Scientist: The target is a cupredoxin domain-containing protein from Pseudolabrys taiwanensis, possibly just one domain of it, and the binder is a nanobody.

The target sequence is MPLRFYRRVESGVRVMRLRQAILPTIALLGTMLFPAVAPAQQALGIVVQSRQFAPTQLRATADAPFTLKVTNLDANPIEFASAGLRVDRIVSPNTSVTIDVAALPRGRYTFVDVMHGSPQGVLILD

The starting nanobody is QVQLVETGGGLVQAGGSLRLSCAASGSVSSIYRAGWFRQAPGKEREFVATIRWSGDSTYYADSVKGRFTISRDNGKNMVYLQMHSLKPEDTAIYYCAARGELTDGNPYGPYYWGQGTQVTVSS

Predicted structure:
Amino acid sequence: MPLRFYRRVESGVRVMRLRQAILPTIALLGTMLFPAVAPAQQALGIVVQSRQFAPTQLRATADAPFTLKVTNLDANPIEFASAGLRVDRIVSPNTSVTIDVAALPRGRYTFVDVMHGSPQGVLILD
Amino acid sequence: QVQLVETGGGLVQAGGSLRLSCAASGSVSSIYRAGWFRQAPGKEREFVATIRWSGDSTYYADSVKGRFTISRDNGKNMVYLQMHSLKPEDTAIYYCAARGELTDGNPYGPYYWGQGTQVTVSS
């Protein structure tokens, strides 16, 4: 249905007479249809157990988005938060959340379980 | 700074109901999240329920889910905990708590705490 809106019929016929020069372009379009495989987005994991983060320090590439999987193995909920990462998520007991983190500059970004206040960690972007 | 005052605690028979109230005063516009915690004798303080100050998101501990309801009165700076189907194990001091949004200058954002109100559930 939407393809009929640009009315190729009248222009396409005349462009088809010029398309003999386009046949090499179709071969080039075959090349364009195989762009380089996009690099996988970084995926990081943090586990909370016995009110401790594991690991307490993580590294990732700056200026690129990434995902962060936070797994809570404790019997009580936690609140995983970081002002710098712009994250504030409650993680239920014995479950995980996956958080999409936007691209951020090079730096050190602290995170904490705000409900308990004691487990703290750092994400280093470089 | 935020001050929190709890009311509505008391003695109730098992299966009964209570409604706790928490009045917030001071820098109330800075509150991001409020909630209820409880502490039974000889135990650590434990989470009960939380609500975004906007009032659109709630979360409950598994032990109270379906029995307790947290709510907020828009415009009165009040947070409520409606408790139903109370059990003797719900016996504790209940604390209202609130915190502001985390910032680079305050990345650990401490909770402000009320003085607590006693809830006792007799069997």
């Amino acid at each position: 249905m939407p393809l009929r809106f640009y009315r190729r019929v009248e222009s396409g016929v005349r462009v088809m007479r010029l398309r003999q020069a386009i046949l090499p372009t179709i071969a080039l379009l075959g090349t364009m249809l195989f762009p380089a495989v996009a690099p996988a987005q970084q995926a990081l994991g943090i586990v909370v157990q016995s009110r401790q983060f594991a690991p307490t320090q993580l590294r990732a590439t700056a200026d690129a988005p990434f995902t962060l999987k936070v797994t809570n193995l404790d019997a009580n909920p936690i609140e995983f938060a970081s002002a710098g990462l712009r994250v504030d998520r409650i993680v239920s007991p014995n479950t995980s959340v996956t958080i999409d983190v936007a691209a951020l500059p090079r730096g050190r970004y602290t995170f904490v379980d705000v409900m308990h206040g004691s487990p703290q960690g750092v994400l280093i972007l470089d | 700074q935020v001050q929190l005052v709890e009311t509505g605690g008391g003695l109730v028979q098992a299966g009964g109901s209570l409604r706790l109230s928490c009045a917030a005063s001071g820098s109330v516009s800075s509150i991001y999240r409020a909630g209820w915690f409880r502490q039974a004798p000889g135990k650590e303080r434990e989470f009960v329920a939380t609500i975004r100050w906007s009032g659109d998101s709630t979360y409950y501990a598994d032990s109270v889910k379906g029995r307790f309801t947290i709510s907020r009165d828009n415009g009165k700076n009040m947070v409520y905990l409606q408790m139903h189907s109370l059990k003797p194990e719900d016996t504790a001091i209940y604390y209202c708590a609130a915190r502001g949004e985390l910032t680079d200058g305050n990345p650990y954002g401490p909770y402000y705490w009320g003085q607590g109100t006693q809830v006792t559930v007799s069997s």

Where do they meet?

Colleague: On target strands carrying acidic Glu79 and Asp88 alongside Ala81, Ile90, Thr110, Val112 and Gln120, and on loops carrying Arg51, Pro77, Ala83, Ser92, Val114 and Met115. Every structure and binding outcome here is computed, and none is measured. Numbering is sequential along each chain, without antibody conventions. Substitutions are always in the binder, and each design is compared with the reference, the best so far.

Scientist: Take arginine 33 to glycine, in CDR1. The arginine forms a salt bridge with target Glu79.

Colleague: That is expected to hurt, and the nanobody has no reliable placement. Glycine offers no charge to pair with the acid, which probably explains it.

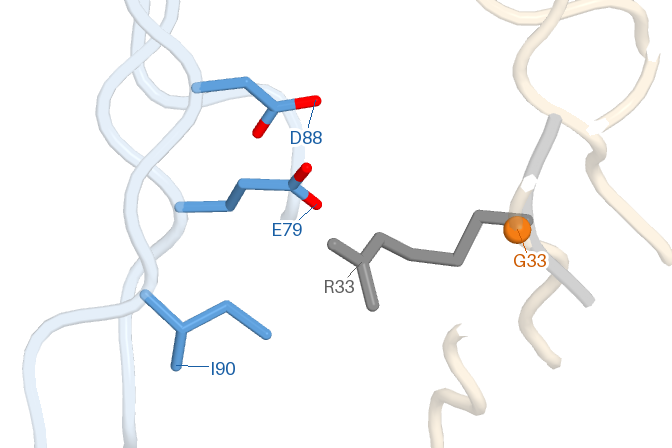
Arginine 33 to glycine near target Glu79, Asp88 and Ile90, with the old side chain gray, the new residue orange and target residues blue. Throughout, dashed lines are the polar contacts of just the one model drawn; the discussion ignores those that don't recur across predictions.

Scientist: What about threonine 50 to valine with tyrosine 108 to proline? Thr50 in CDR2 grazes target Ile90, while Tyr108 in CDR3 lies against target Val112 and Gln120, hydrogen bonding to the latter.

Colleague: Predicted binding is about unchanged, so the reference stays. Val50 still grazes Ile90, and Pro108 keeps only Val112. Binder Arg33 gains a salt bridge with target Asp88, which may offset the loss.

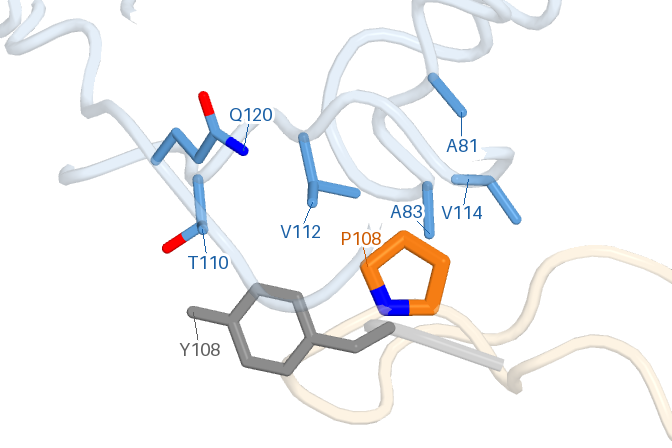
Tyrosine 108 to proline near target Thr110, Val112 and Gln120.

Scientist: And tyrosine 32 to phenylalanine with arginine 99 to glutamine? Tyr32 in CDR1 rests on target Asp88. Arg99 in CDR3 forms salt bridges with target Glu79 and Asp88 and leans on Val114.

Colleague: This design is far less likely to bind, by the model, and its position is uncertain. Losing the charge beside those acids is the likelier cause, though the pair cannot show that.

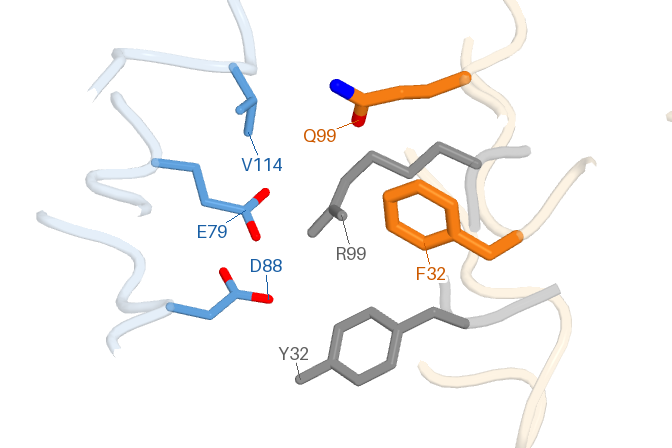
Arginine 99 to glutamine and tyrosine 32 to phenylalanine near target Glu79, Asp88 and Val114.

Scientist: Suppose we take arginine 33 to glutamine and arginine 99 to histidine. Both arginines pair with target Glu79, and Arg99 also with Asp88.

Colleague: Together they are predicted to destabilize the complex greatly, leaving no dependable arrangement. Glutamine is neutral and histidine usually is, so the acids presumably lack charged partners.

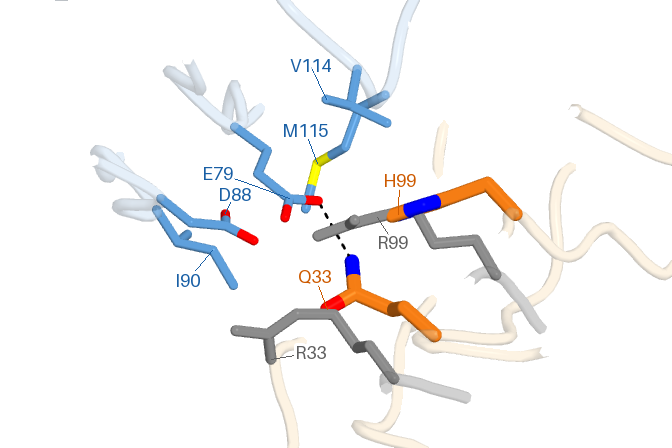
Arginine 99 to histidine and arginine 33 to glutamine near target Glu79, Asp88 and Val114.

Scientist: How does glutamate 101 to arginine fare? This CDR3 residue has no lasting contact with the target.

Colleague: It is expected to help, and the design becomes the reference. Arg101 makes no lasting contact either, but its neighbors shift. Binder Pro107 meets target Thr110, and binder Tyr108 trades packing on target Gln120 for Gly117 and a hydrogen bond to the Ser118 backbone. Binder Tyr111 loses its hydrogen bond to target Glu79. The charge reversal may suit the acidic site or reshape the loop.

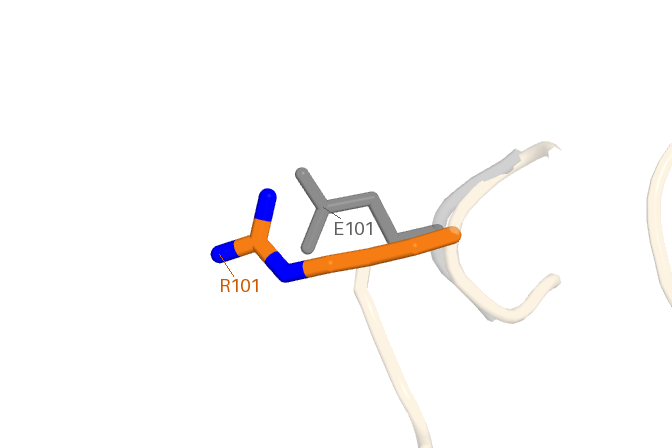
Glutamate 101 to arginine, with no target residue close enough to draw.

Scientist: Now arginine 33 to glycine with aspartate 104 to glutamate. Arg33 lies against target Glu79 in a salt bridge, and Asp104 in CDR3 brushes target Ala83 and Gly84.

Colleague: The model makes binding much less likely and finds no convincing placement. Gly33 is already unfavorable alone, so the longer acid's share is unknown.

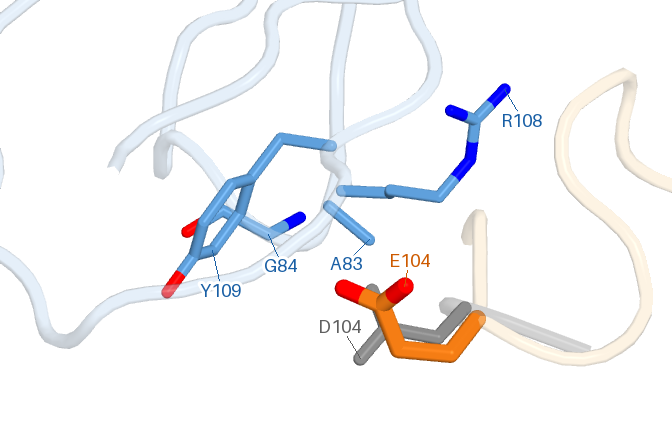
Aspartate 104 to glutamate near target Ala83 and Gly84.

Scientist: What of leucine 102 to tyrosine with tyrosine 108 to phenylalanine? Leu102 in CDR3 covers target Ala81, Ala83 and Val114. Tyr108 touches target Val112, Gly117 and Ser118, and hydrogen bonds to the backbone at Ser118 and Pro119.

Colleague: These are expected to hurt badly. Tyr102 adds target Ser82 and Val112 to its contacts, but Phe108 keeps only Val112 and Gly117, and binder Pro107 leaves target Thr110. Either crowding at 102 or the missing hydroxyl at 108 could be responsible.

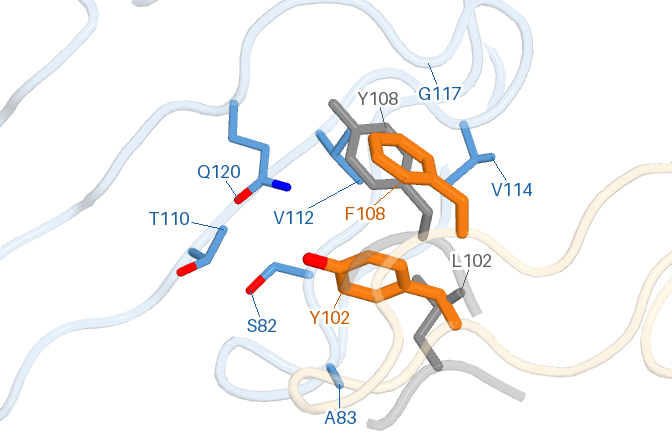
Tyrosine 108 to phenylalanine and leucine 102 to tyrosine near target Ser82, Ala83, Val112 and Gly117.

Scientist: Consider arginine 99 to leucine with threonine 103 to serine. Arg99 bridges target Glu79 and Asp88, while Thr103 in CDR3 only skims target Ala83.

Colleague: The prediction is a strongly destabilized complex with no trustworthy geometry. Leucine would put a nonpolar group beside the acids, a likelier problem than the small change at 103.

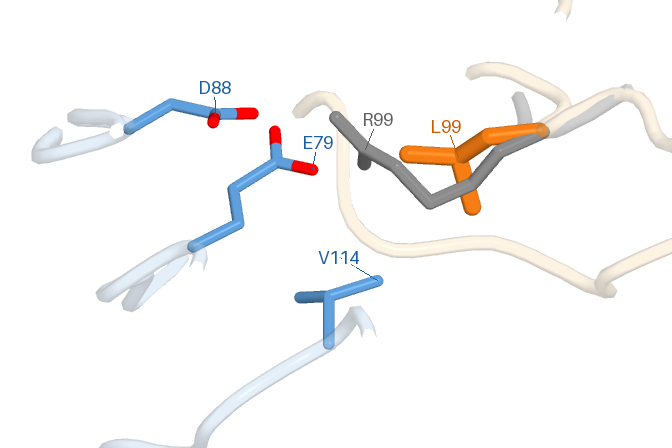
Arginine 99 to leucine, laid onto the earlier design's pose, near target Glu79, Asp88 and Val114.

Scientist: And proline 110 to lysine with tyrosine 111 to tryptophan, both in CDR3? Pro110 has no consistent target contact, and Tyr111 sits against target Val114.

Colleague: This design is more likely to bind, by the model, and takes over as the reference. Lys110 stays clear of the target, while Trp111 hydrogen bonds to the Val114 backbone, plausibly through its ring NH. Binder Phe37 gains target Met115. Binder Tyr108 returns to target Gln120, giving up Gly117 and its bond to Ser118, and binder Pro107 leaves target Thr110. A better fit around Val114 and Met115 could explain the gain, but lysine may contribute too.

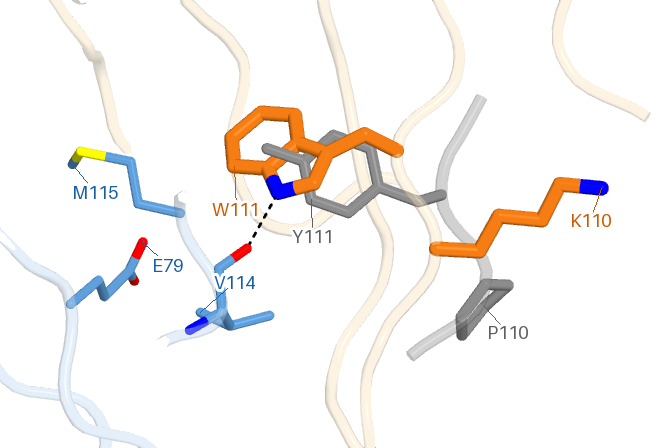
Tyrosine 111 to tryptophan and proline 110 to lysine near target Glu79, Val114 and Met115.

Scientist: What happens with tyrosine 59 to methionine? This CDR2 tyrosine lies across target Pro77, Ile90 and Ser92 and hydrogen bonds to the serine.

Colleague: It is predicted to destabilize the complex severely. Met59 retains only Ile90. Elsewhere, binder Arg33, Tyr108 and Trp111 gain packing on target Ile90, Gly117 and Val114 respectively, while packing on target Glu79, Met115 and Gln120 is lost. The patch seems to need a broad ring and a hydroxyl, and methionine has neither.

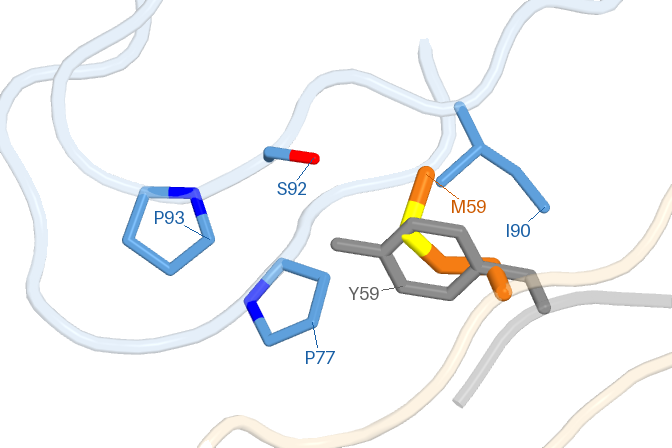
Tyrosine 59 to methionine near target Pro77, Ile90, Ser92 and Pro93.

Scientist: And tyrosine 59 to methionine together with tyrosine 108 to alanine? Tyr59 covers that same patch, and Tyr108 now rests on target Thr110, Val112 and Gln120.

Colleague: Binding is far less likely, by the model, and no credible complex emerges. Met59 is costly by itself, and removing another ring may compound the loss.

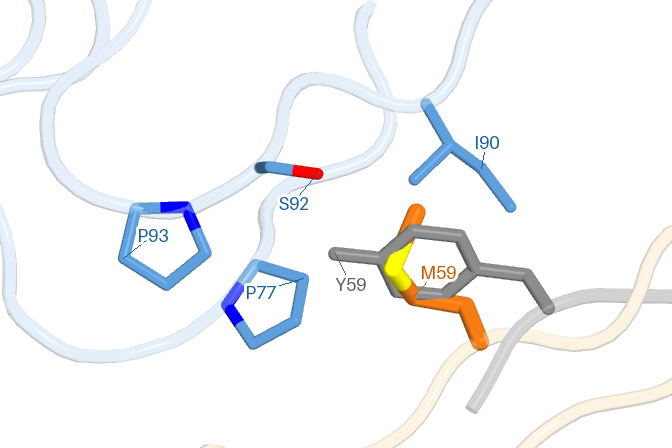
Tyrosine 59 to methionine, from the paired design, near target Pro77, Ile90 and Ser92.

Scientist: Take tyrosine 32 to phenylalanine with tryptophan 111 to leucine. Tyr32 now just brushes target Asp88, and Trp111 bonds to the target's Val114 backbone.

Colleague: The pair is expected to hurt. Phe32 still brushes Asp88, while Leu111 settles against target Met115 without the hydrogen bond. Leucine's side chain has no donor, which may be the reason, though the substitutions are not separated.

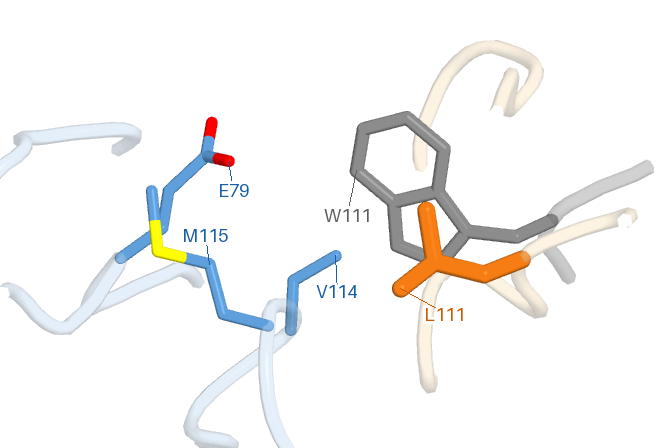
Tryptophan 111 to leucine near target Glu79, Val114 and Met115.

Scientist: How about arginine 52 to lysine in CDR2 with glycine 105 to aspartate in CDR3? Neither residue touches the target consistently.

Colleague: They are predicted to stabilize the complex, so both pass into the new reference. Neither replacement makes a persistent contact, and the contacts do not explain the gain.

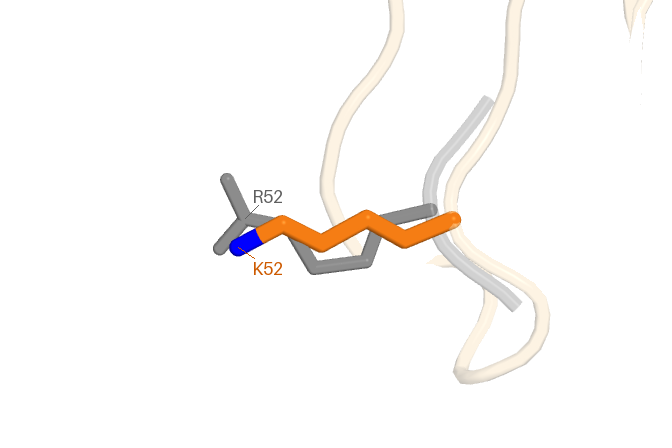
Arginine 52 to lysine, with no target residue close enough to draw.

Scientist: Then threonine 103 to valine with tyrosine 108 to arginine? Thr103 skims target Ala83, and Tyr108 lies on target Thr110, Val112 and Gln120.

Colleague: Expect that to hurt considerably. Val103 still skims Ala83 and binder Leu102 gains target Ser82, but Arg108 holds only Gln120. Uncovering Val112, which both tyrosine and proline reach, may be the cost, although valine could share the blame.

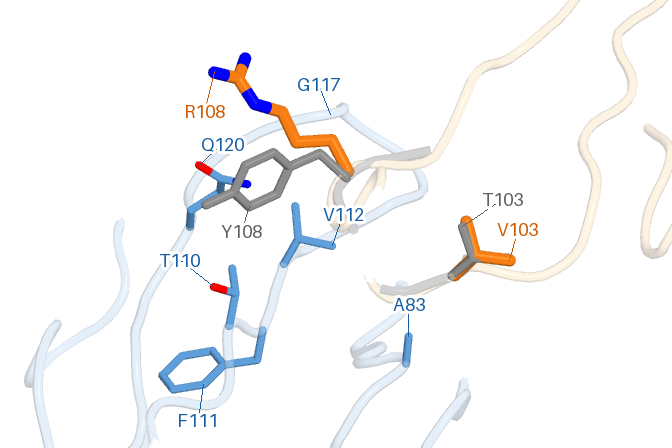
Tyrosine 108 to arginine and threonine 103 to valine near target Ala83, Thr110, Val112 and Gln120.

Scientist: From those same contacts, what about threonine 103 to isoleucine with tyrosine 108 to asparagine?

Colleague: By the model, this design is much less likely to bind. Ile103 reaches target Arg86 and binder Leu102 gains target Ser82, but Asn108 has no lasting contact. Binder Arg33, Phe37 and Tyr59 also lose packing on target Glu79, Met115 and Pro77 respectively. A short polar side chain probably covers Val112 poorly, though isoleucine may disturb the fit too.

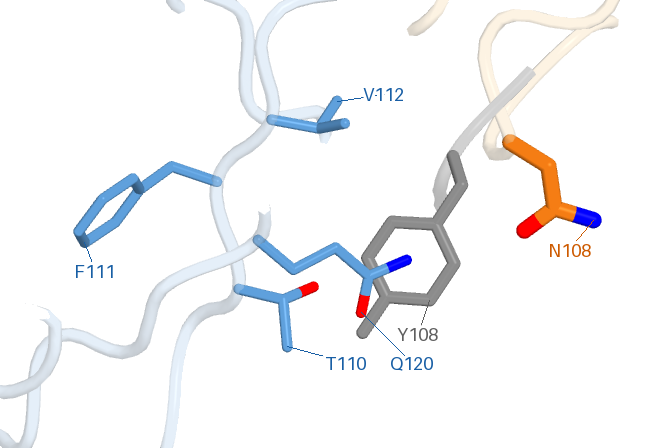
Tyrosine 108 to asparagine near target Thr110, Phe111, Val112 and Gln120.

Scientist: What does arginine 99 to glutamine do alone? Arg99 still pairs with target Glu79 and Asp88 and leans on Val114.

Colleague: It is predicted to destabilize the complex sharply. Gln99 hydrogen bonds to the Val114 backbone, but the salt bridges vanish, and binder Arg33 and Phe37 lose packing on target Glu79 and Met115. A neutral hydrogen bond apparently cannot replace the charge.

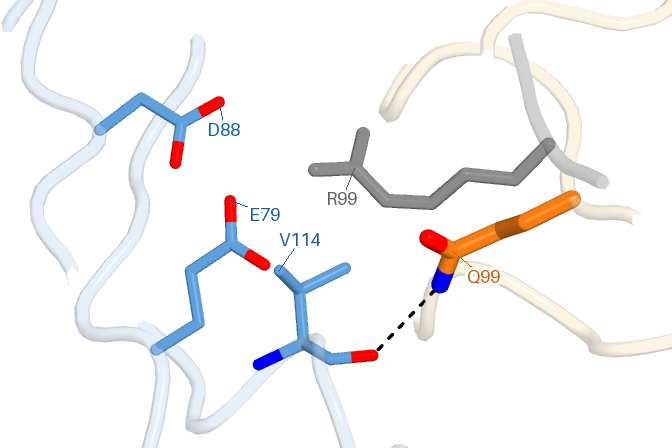
Arginine 99 to glutamine near target Glu79, Asp88 and Val114.

Scientist: And arginine 99 to serine, starting from those same salt bridges?

Colleague: That is expected to hurt greatly, with no well-defined placement. Serine is short and uncharged, so like glutamine, histidine and leucine it probably leaves the acids unsatisfied.

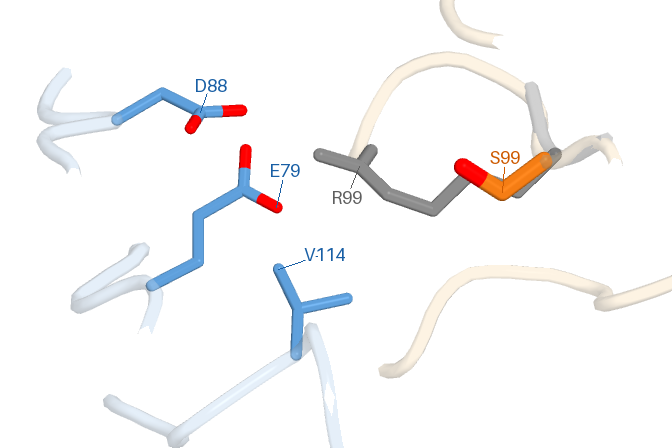
Arginine 99 to serine, laid onto the earlier design's pose, near target Glu79, Asp88 and Val114.

Scientist: What about tryptophan 111 to glutamine? The tryptophan hydrogen bonds to the target's Val114 backbone.

Colleague: The model rates it less likely to bind. Gln111 only grazes Val114. Binder Tyr108 gains target Gly117, while binder Arg33 and Phe37 lose packing on target Glu79 and Met115. Glutamine has a donor yet misses the bond, suggesting that the ring's size and shape matter too.

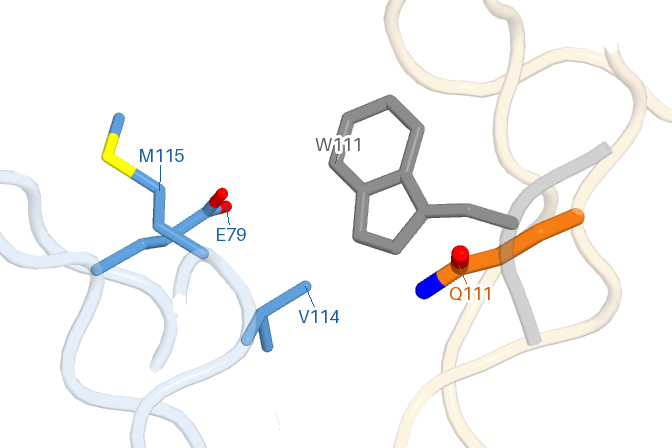
Tryptophan 111 to glutamine near target Glu79, Val114 and Met115.

Scientist: Which design is best overall?

Colleague: The one carrying arginine 52 to lysine, glutamate 101 to arginine, glycine 105 to aspartate, proline 110 to lysine and tyrosine 111 to tryptophan. By the model, it is far more likely to bind than the start, and its interface is confidently predicted.

Its sequence is QVQLVETGGGLVQAGGSLRLSCAASGSVSSIYRAGWFRQAPGKEREFVATIKWSGDSTYYADSVKGRFTISRDNGKNMVYLQMHSLKPEDTAIYYCAARGRLTDDNPYGKWYWGQGTQVTVSS

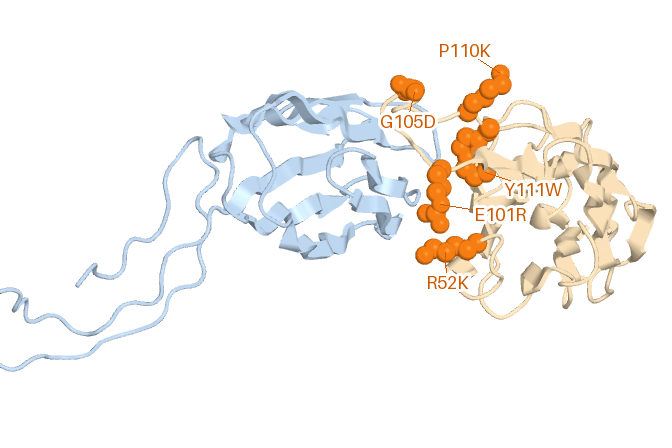
The whole final complex, with the target pale blue, the binder pale orange and the side chains that differ from the start as orange spheres.

Scientist: So what does this target want from a binder?

Colleague: The predictions favor long, positive side chains facing its acids: binder Arg99 against target Glu79 and Asp88, and binder Arg33 against Glu79. They favor tyrosine at 59 across target Pro77, Ile90 and Ser92, and tryptophan at 111 bonding to the target's Val114 backbone. Arginine is preferred over glutamate at 101, even without direct contact.

Less certainly, since neither position changes alone, they favor leucine at 102 over the target's alanines and a side chain at 108 that covers target Val112. Tyrosine does that, and proline is tolerated in one pairing. The framework contributes untested contacts, with binder Phe37 and Phe47 on target Met115 and binder Glu44 paired with target Arg51.

The predictions argue against removing the charge at 33 or 99, giving up the rings at 59 or 111, and assuming that extra contacts mean a better design.